A valine on a short helix lies at the heart of this binding site, a hydrophobic spot flanked by positively charged lysines. It belongs to our target, a bacterial ubiquitin-like domain-containing protein, and facing it is a helical minibinder of 94 residues. Nothing here is measured: every structure and outcome is a prediction.

Target: MSAIDVTKTDKEKQTYEVEVFAPRNPSDRRSFSWSKHLTVGQAAAEAAANFGIQGGQPTLAKDGKPLDRSKQLVAAGVRDGDVLEIVDAAGGV

Starting binder: SLTLNIKDEDDKIIIADMIADMLHDIGKTDIKARYDAAIANGASSQAQADIVADALEKYAPEVYKAESRLEEYRRKAEERGVKSFFIAIINAAN

A model of the two together, with the target as the first chain:
Amino acid sequence: MSAIDVTKTDKEKQTYEVEVFAPRNPSDRRSFSWSKHLTVGQAAAEAAANFGIQGGQPTLAKDGKPLDRSKQLVAAGVRDGDVLEIVDAAGGV
Amino acid sequence: SLTLNIKDEDDKIIIADMIADMLHDIGKTDIKARYDAAIANGASSQAQADIVADALEKYAPEVYKAESRLEEYRRKAEERGVKSFFIAIINAAN
């Protein structure tokens, strides 16, 4: 029995608009539009590349708390309009 | 068998993630790994829910013995606005 379509995640229209900053310059905030189903790790990697941050295993922090890289943004507690910080996941909480 | 019939996609993902975390915390790290891998491979919200529902049903006796973990995750579910789903799912797994 394999007539079922394998997967179809049709939620690309539900996105979060967020601002991200790096620790060295909190006033340099850049905007990103991400699917709420994107993982924190994927979002952090995109943001880090945008800021020119190399190396490490970046994640995003909300209110000073690093988020789990494996979680989808909606599951991690990210909301539309959030301001997030790029942090190194190695020092996670 | 247990099925998570949650119509709100966000709520379904939130509760599935909580159940995956709870199972990990009671020692089922292979279930958490399967769950995370499925997400990385683009699994639908229902596929994510199905993974944790199957695992919860299989490990229900261990989950029920972990009373402090159940209370911890009941409080987390309340904070995220999905407490009634969490309670119903745990009761159905019994």

That valine is Val74. The binder's first helix meets it with Asp10, Ile13 and Ile14, and forms salt bridges to target Lys36 and Lys71. Each design is compared with the reference, the best binder so far.

## Design 1: R80Q

Q: Binder Arg80, in helix 4, hydrogen-bonds to the backbone of target Val74 and Ala75. Is R80Q worth pursuing?

A: No, it is predicted to bind worse. Glutamine only grazes target Ala75 and Arg79, and is probably too short to make those bonds.

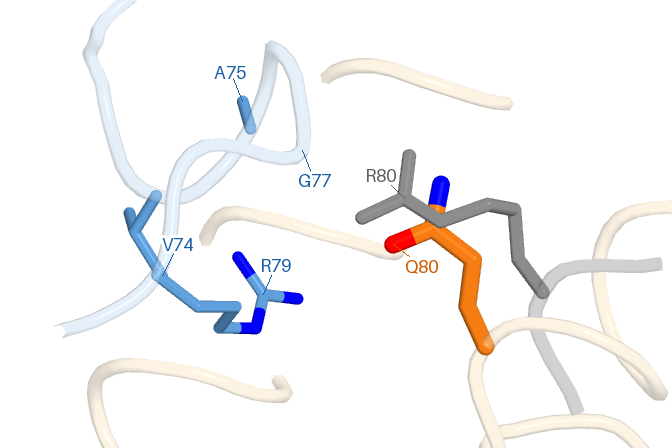
R80Q, old side chain gray and new orange, with target Val74, Ala75, Gly77 and Arg79 in blue. The close-ups each come from a single predicted structure, whose polar contacts are dashed; the text goes by what most predictions agree on, which may be fewer bonds.

## Design 2: D10E/I39L

Q: Binder Asp10 touches target Val74 and pairs with Lys36, while Ile39, in helix 2, rests against target Gln72. Is D10E/I39L better, worse or the same?

A: Far worse, with no reliable binding arrangement predicted. Both swaps preserve chemistry, so shape may matter, but either could be responsible.

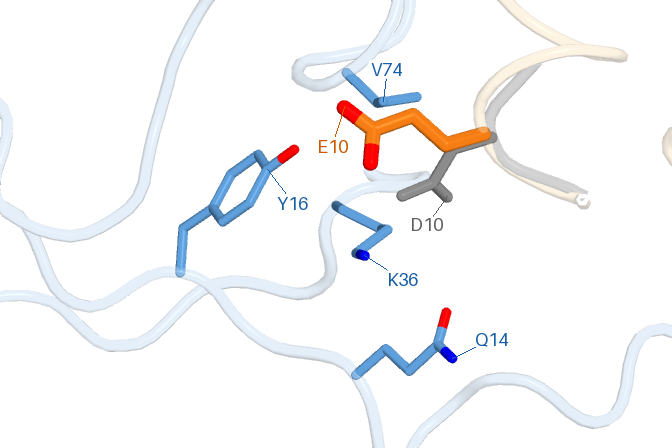
D10E overlaid on the earlier pose, with target Gln14, Tyr16, Lys36 and Val74.

## Design 3: K65R/F85E

Q: Binder Lys65 (helix 3) and Phe85 (helix 5) make no lasting target contact. Does K65R/F85E make the binder less sticky?

A: No, it is predicted to be stickier and becomes the reference. Neither new residue engages the target, though binder Asp8 gains a salt bridge to target Lys11. The benefit may be indirect.

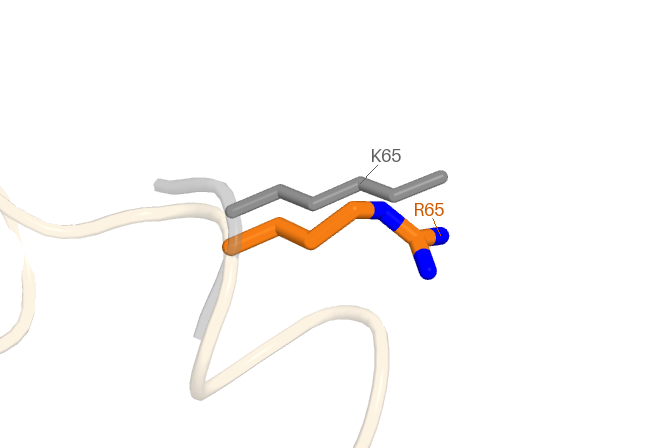
K65R, with no target residue close enough to draw.

## Design 4: D10K/I13V

Q: Binder Asp10 pairs with target Lys36, and Ile13 lies against target His37 and Val74. If we make D10K/I13V, do we lose affinity?

A: Yes, predicted affinity falls sharply, and the binder's placement becomes uncertain. Lysine may repel Lys36 and valine may cover Val74 less well, but this design cannot separate the two.

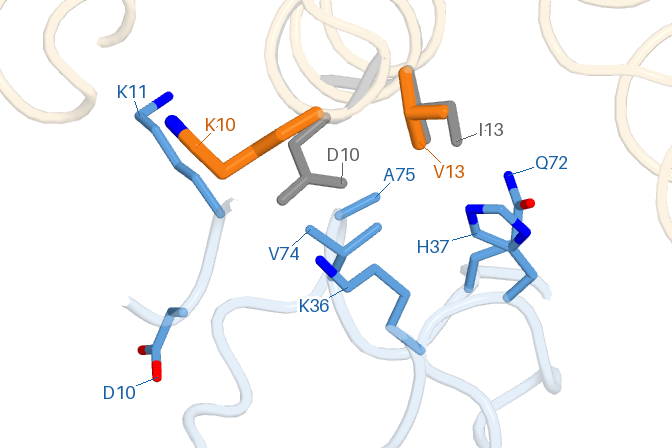
D10K/I13V overlaid on the earlier pose, with target residues including Lys36, His37 and Val74.

## Design 5: D17E/R80Y

Q: Binder Asp17, in helix 1, pairs with target Lys71 and touches Ala75, while binder Arg80 holds the target backbone. Is D17E/R80Y worth pursuing?

A: No, modelled binding is far worse, and no convincing complex emerges. Glutamate may misplace the charge, or tyrosine may fail to replace arginine's hydrogen bonds.

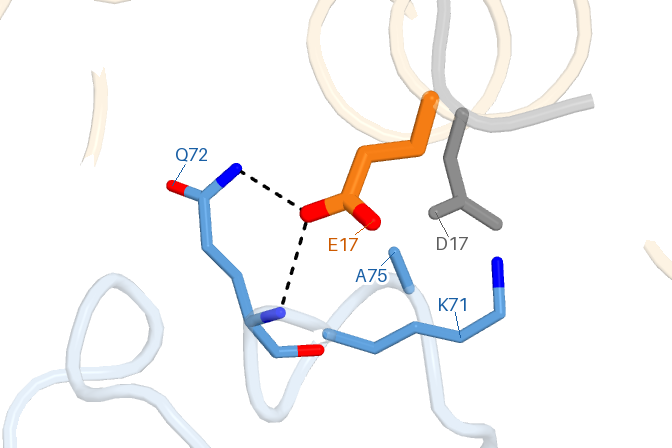
D17E with target Lys71, Gln72 and Ala75.

## Design 6: I39K/R80M

Q: Binder Ile39 leans on target Gln72, and Arg80 bonds to target Val74 and Ala75. How does I39K/R80M compare with the reference?

A: It is predicted to be far worse. Lys39 still touches Gln72 and bonds to the backbone of target Ser70, but the binder shifts and its Gln48 loses a hydrogen bond to Gln72. Met80 only skims the target, and its side chain's inability to donate hydrogen bonds may contribute.

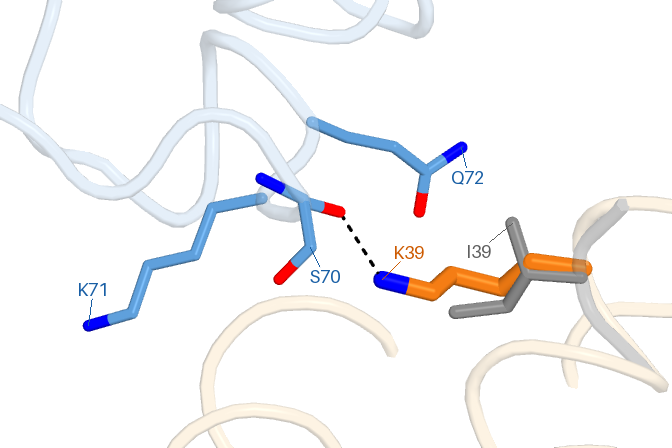
I39K with target Ser70, Lys71 and Gln72, the old binder overlaid on the new pose.

## Design 7: K12L

Q: Binder Lys12 sits in helix 1 without a stable target contact. Does K12L reduce stickiness?

A: No, predicted binding improves, and the swap joins the reference. Leucine has no lasting contact either. Binder Glu9 gains a salt bridge to target Lys36, while binder Ile13 and Asp36 release target His37 and Ser70, respectively. Leucine may steady the helix.

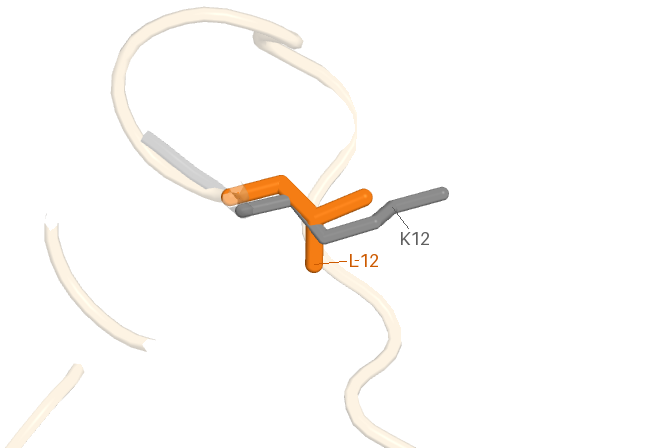
K12L, with no target residue near enough to show.

## Design 8: D17Y

Q: Binder Asp17 touches target Ala75 and salt-bridges to Lys71. Does D17Y cost affinity?

A: Yes, computed affinity drops steeply. Tyrosine lies against Lys71 and hydrogen-bonds to target Asp68, but the binder moves, and its Asp21 and Gln48 lose their links to Lys71 and Gln72. A neutral ring seems a poor substitute for a compact negative charge.

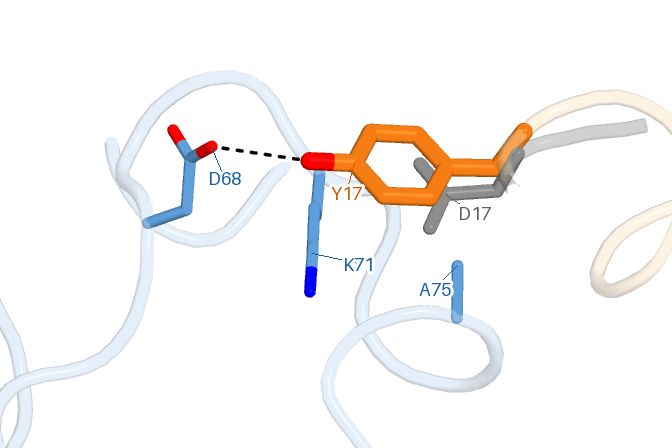
D17Y with target Asp68, Lys71 and Ala75.

## Design 9: I13D

Q: Binder Ile13 nestles against target Val74. Is I13D worth pursuing?

A: No, it is predicted to bind far worse, with no dependable placement. Pressing a charge against valine likely costs aspartate its surrounding water without offering a partner.

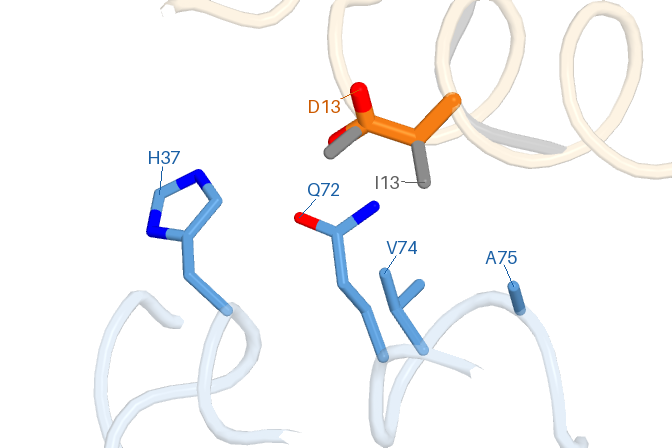
I13D overlaid on the earlier pose, with target His37, Gln72, Val74 and Ala75.

## Design 10: D17W

Q: Binder Asp17 meets target Lys71 and Ala75. Is D17W better, worse or the same?

A: Worse, by prediction. Tryptophan rests on Lys71 but cannot form a salt bridge, a likely cause. Binder Asp21 and Gln48 again lose their bonds. Binder Ile13 gains contact with target Gln72, while Asp8 approaches the like charge of target Glu12.

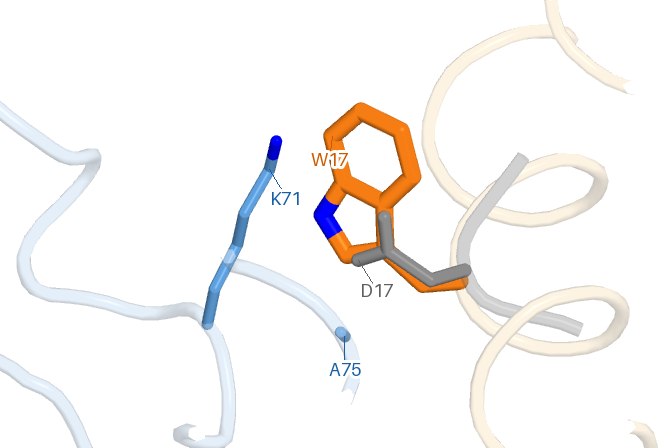
D17W with target Lys71 and Ala75.

## Design 11: K32E/Q48W

Q: Binder Lys32 (helix 2) brushes target Ser70, and Gln48 (helix 3) hydrogen-bonds to target Gln72. Does K32E/Q48W make the binder less sticky?

A: Yes, far less in the model. Neither new residue holds the target, and the binder sits differently. The lost hydrogen bond, added bulk or reversed charge could each contribute.

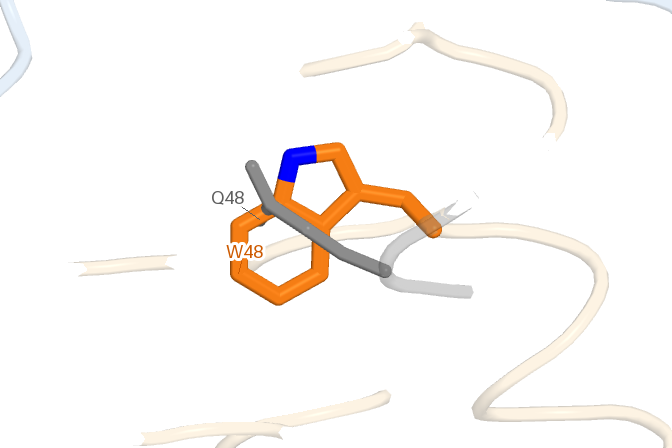
Q48W, the old binder overlaid on the new pose, with no target residue in range.

## Design 12: I15L/H24K

Q: Binder Ile15 and His24, both in helix 1, lack persistent target contacts. If we make I15L/H24K, do we lose affinity?

A: No, predicted affinity is about the same, and the reference stands. The replacements also stay out of the interface, which probably explains the tolerance.

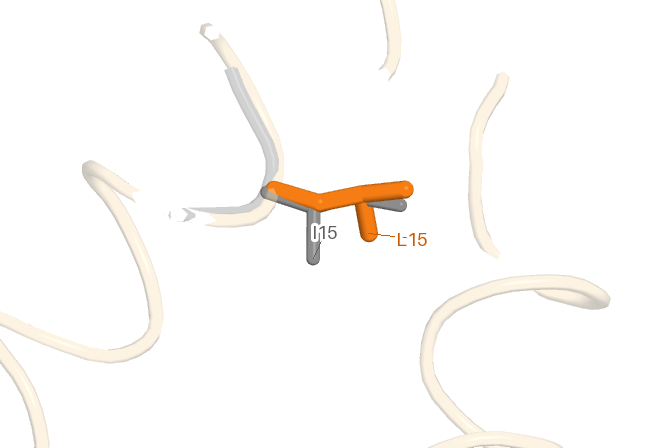
I15L, with no target residue close enough to appear.

## Design 13: I14M

Q: Binder Ile14 now only brushes target Val74 and Ala75. Is I14M worth pursuing?

A: No, predicted binding is far worse. Methionine makes the same light contacts, but binder Arg80 loses its bond to the Val74 backbone. Branched isoleucine may support the local packing, though the contacts hardly explain so large a drop.

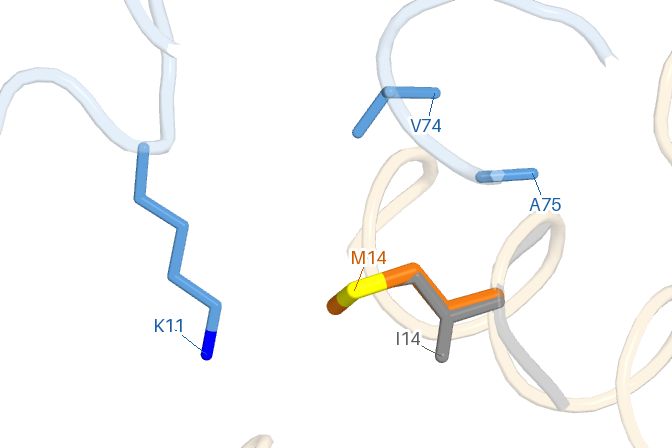
I14M with target Lys11, Val74 and Ala75.

## Design 14: D8Q/A66S

Q: In the binder's loops, Asp8 salt-bridges to target Lys11, and Ala66 has no regular target partner. Is D8Q/A66S better, worse or the same?

A: Better in the prediction, so both swaps carry forward. Gln8 merely grazes Lys11, and Ser66 remains unengaged. The contacts do not explain the gain.

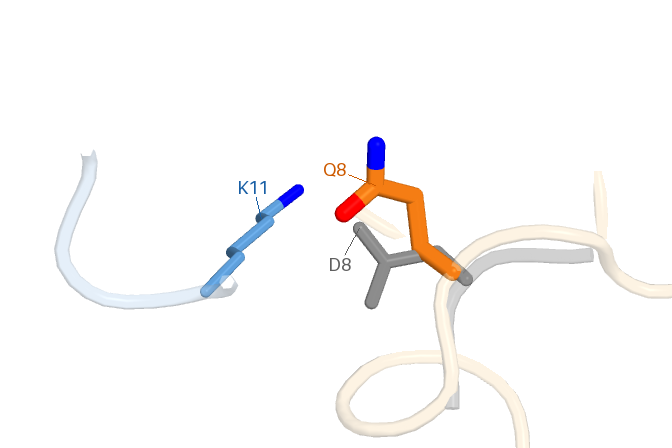
D8Q with target Lys11.

## Design 15: D10K

Q: Binder Asp10 now touches target Lys11 and Val74 while pairing with Lys36. Does D10K alone reduce stickiness?

A: Yes, predicted binding is far weaker, with no trustworthy arrangement. This swap is damaging even without I13V, probably because it puts a positive charge among target lysines.

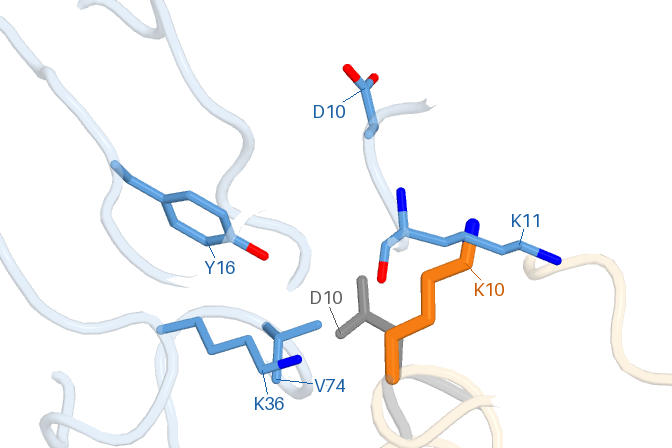
D10K overlaid on the earlier pose, with target residues including Lys11, Lys36 and Val74.

## Design 16: Q8R/D21K

Q: Binder Gln8 skims target Lys11, and Asp21, in helix 1, pairs with target Lys71. Does Q8R/D21K cost affinity?

A: No, expected affinity is roughly kept, and the reference stays. Arg8 forms a salt bridge with target Glu12, while Lys21 lets go of Lys71. Binder Glu9 gains a backbone hydrogen bond to Glu12, although it and binder Asp10 bring like charges near that residue. Binder Asp10 and Asp11 also lose their links to target Lys11. Gains and losses may cancel.

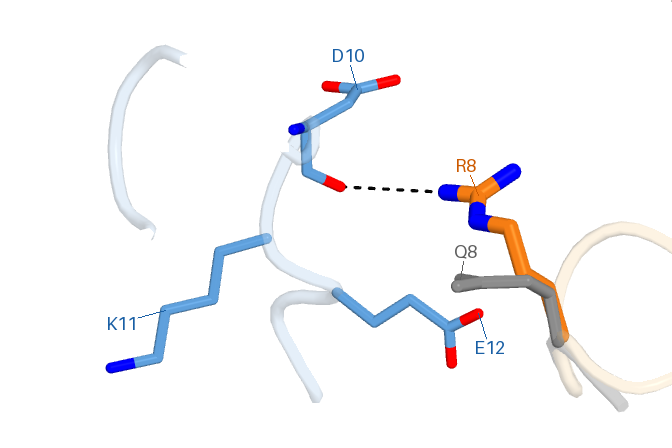
Q8R with target Asp10, Lys11 and Glu12.

## What this target wants

The best overall is design 14, carrying D8Q/K12L/K65R/A66S/F85E. It is predicted to bind far better than the start, with a confidently modelled interface.

Final binder: SLTLNIKQEDDLIIIADMIADMLHDIGKTDIKARYDAAIANGASSQAQADIVADALEKYAPEVYRSESRLEEYRRKAEERGVKSEFIAIINAAN

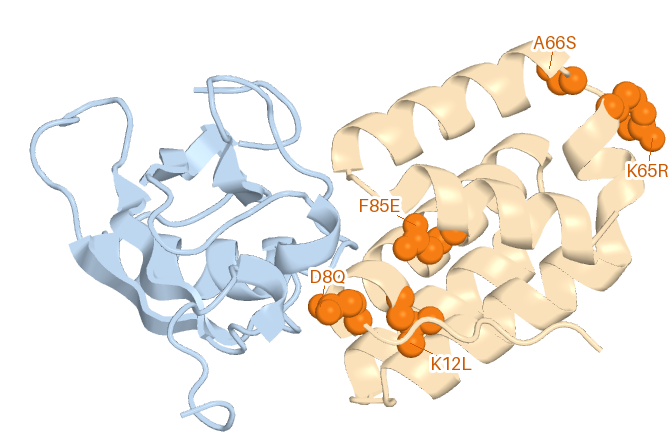
The final complex, target pale blue and binder pale orange, with side chains changed from the start as orange spheres.

The predictions favor branched hydrophobic residues at binder positions 13 and 14, near target Val74, flanked by aspartates at 10 and 17 for target Lys36 and Lys71. They also favor arginine at 80 to reach the target backbone. Binder Glu9, Asp11 and Asp21 add salt bridges, though the last two can be lost when other contacts form. Binder Ile39 and Gln48 meet target Gln72, and binder Lys32 bonds to target Ser70. These look worth keeping, but are tested only in paired swaps.

The changes to avoid are a positive charge at 10, an acid at 13, methionine at 14, aromatic rings at 17 and loss of the hydrogen bonds at 80. Every predicted gain leaves these central residues intact and changes positions at the edge of the interface or outside it.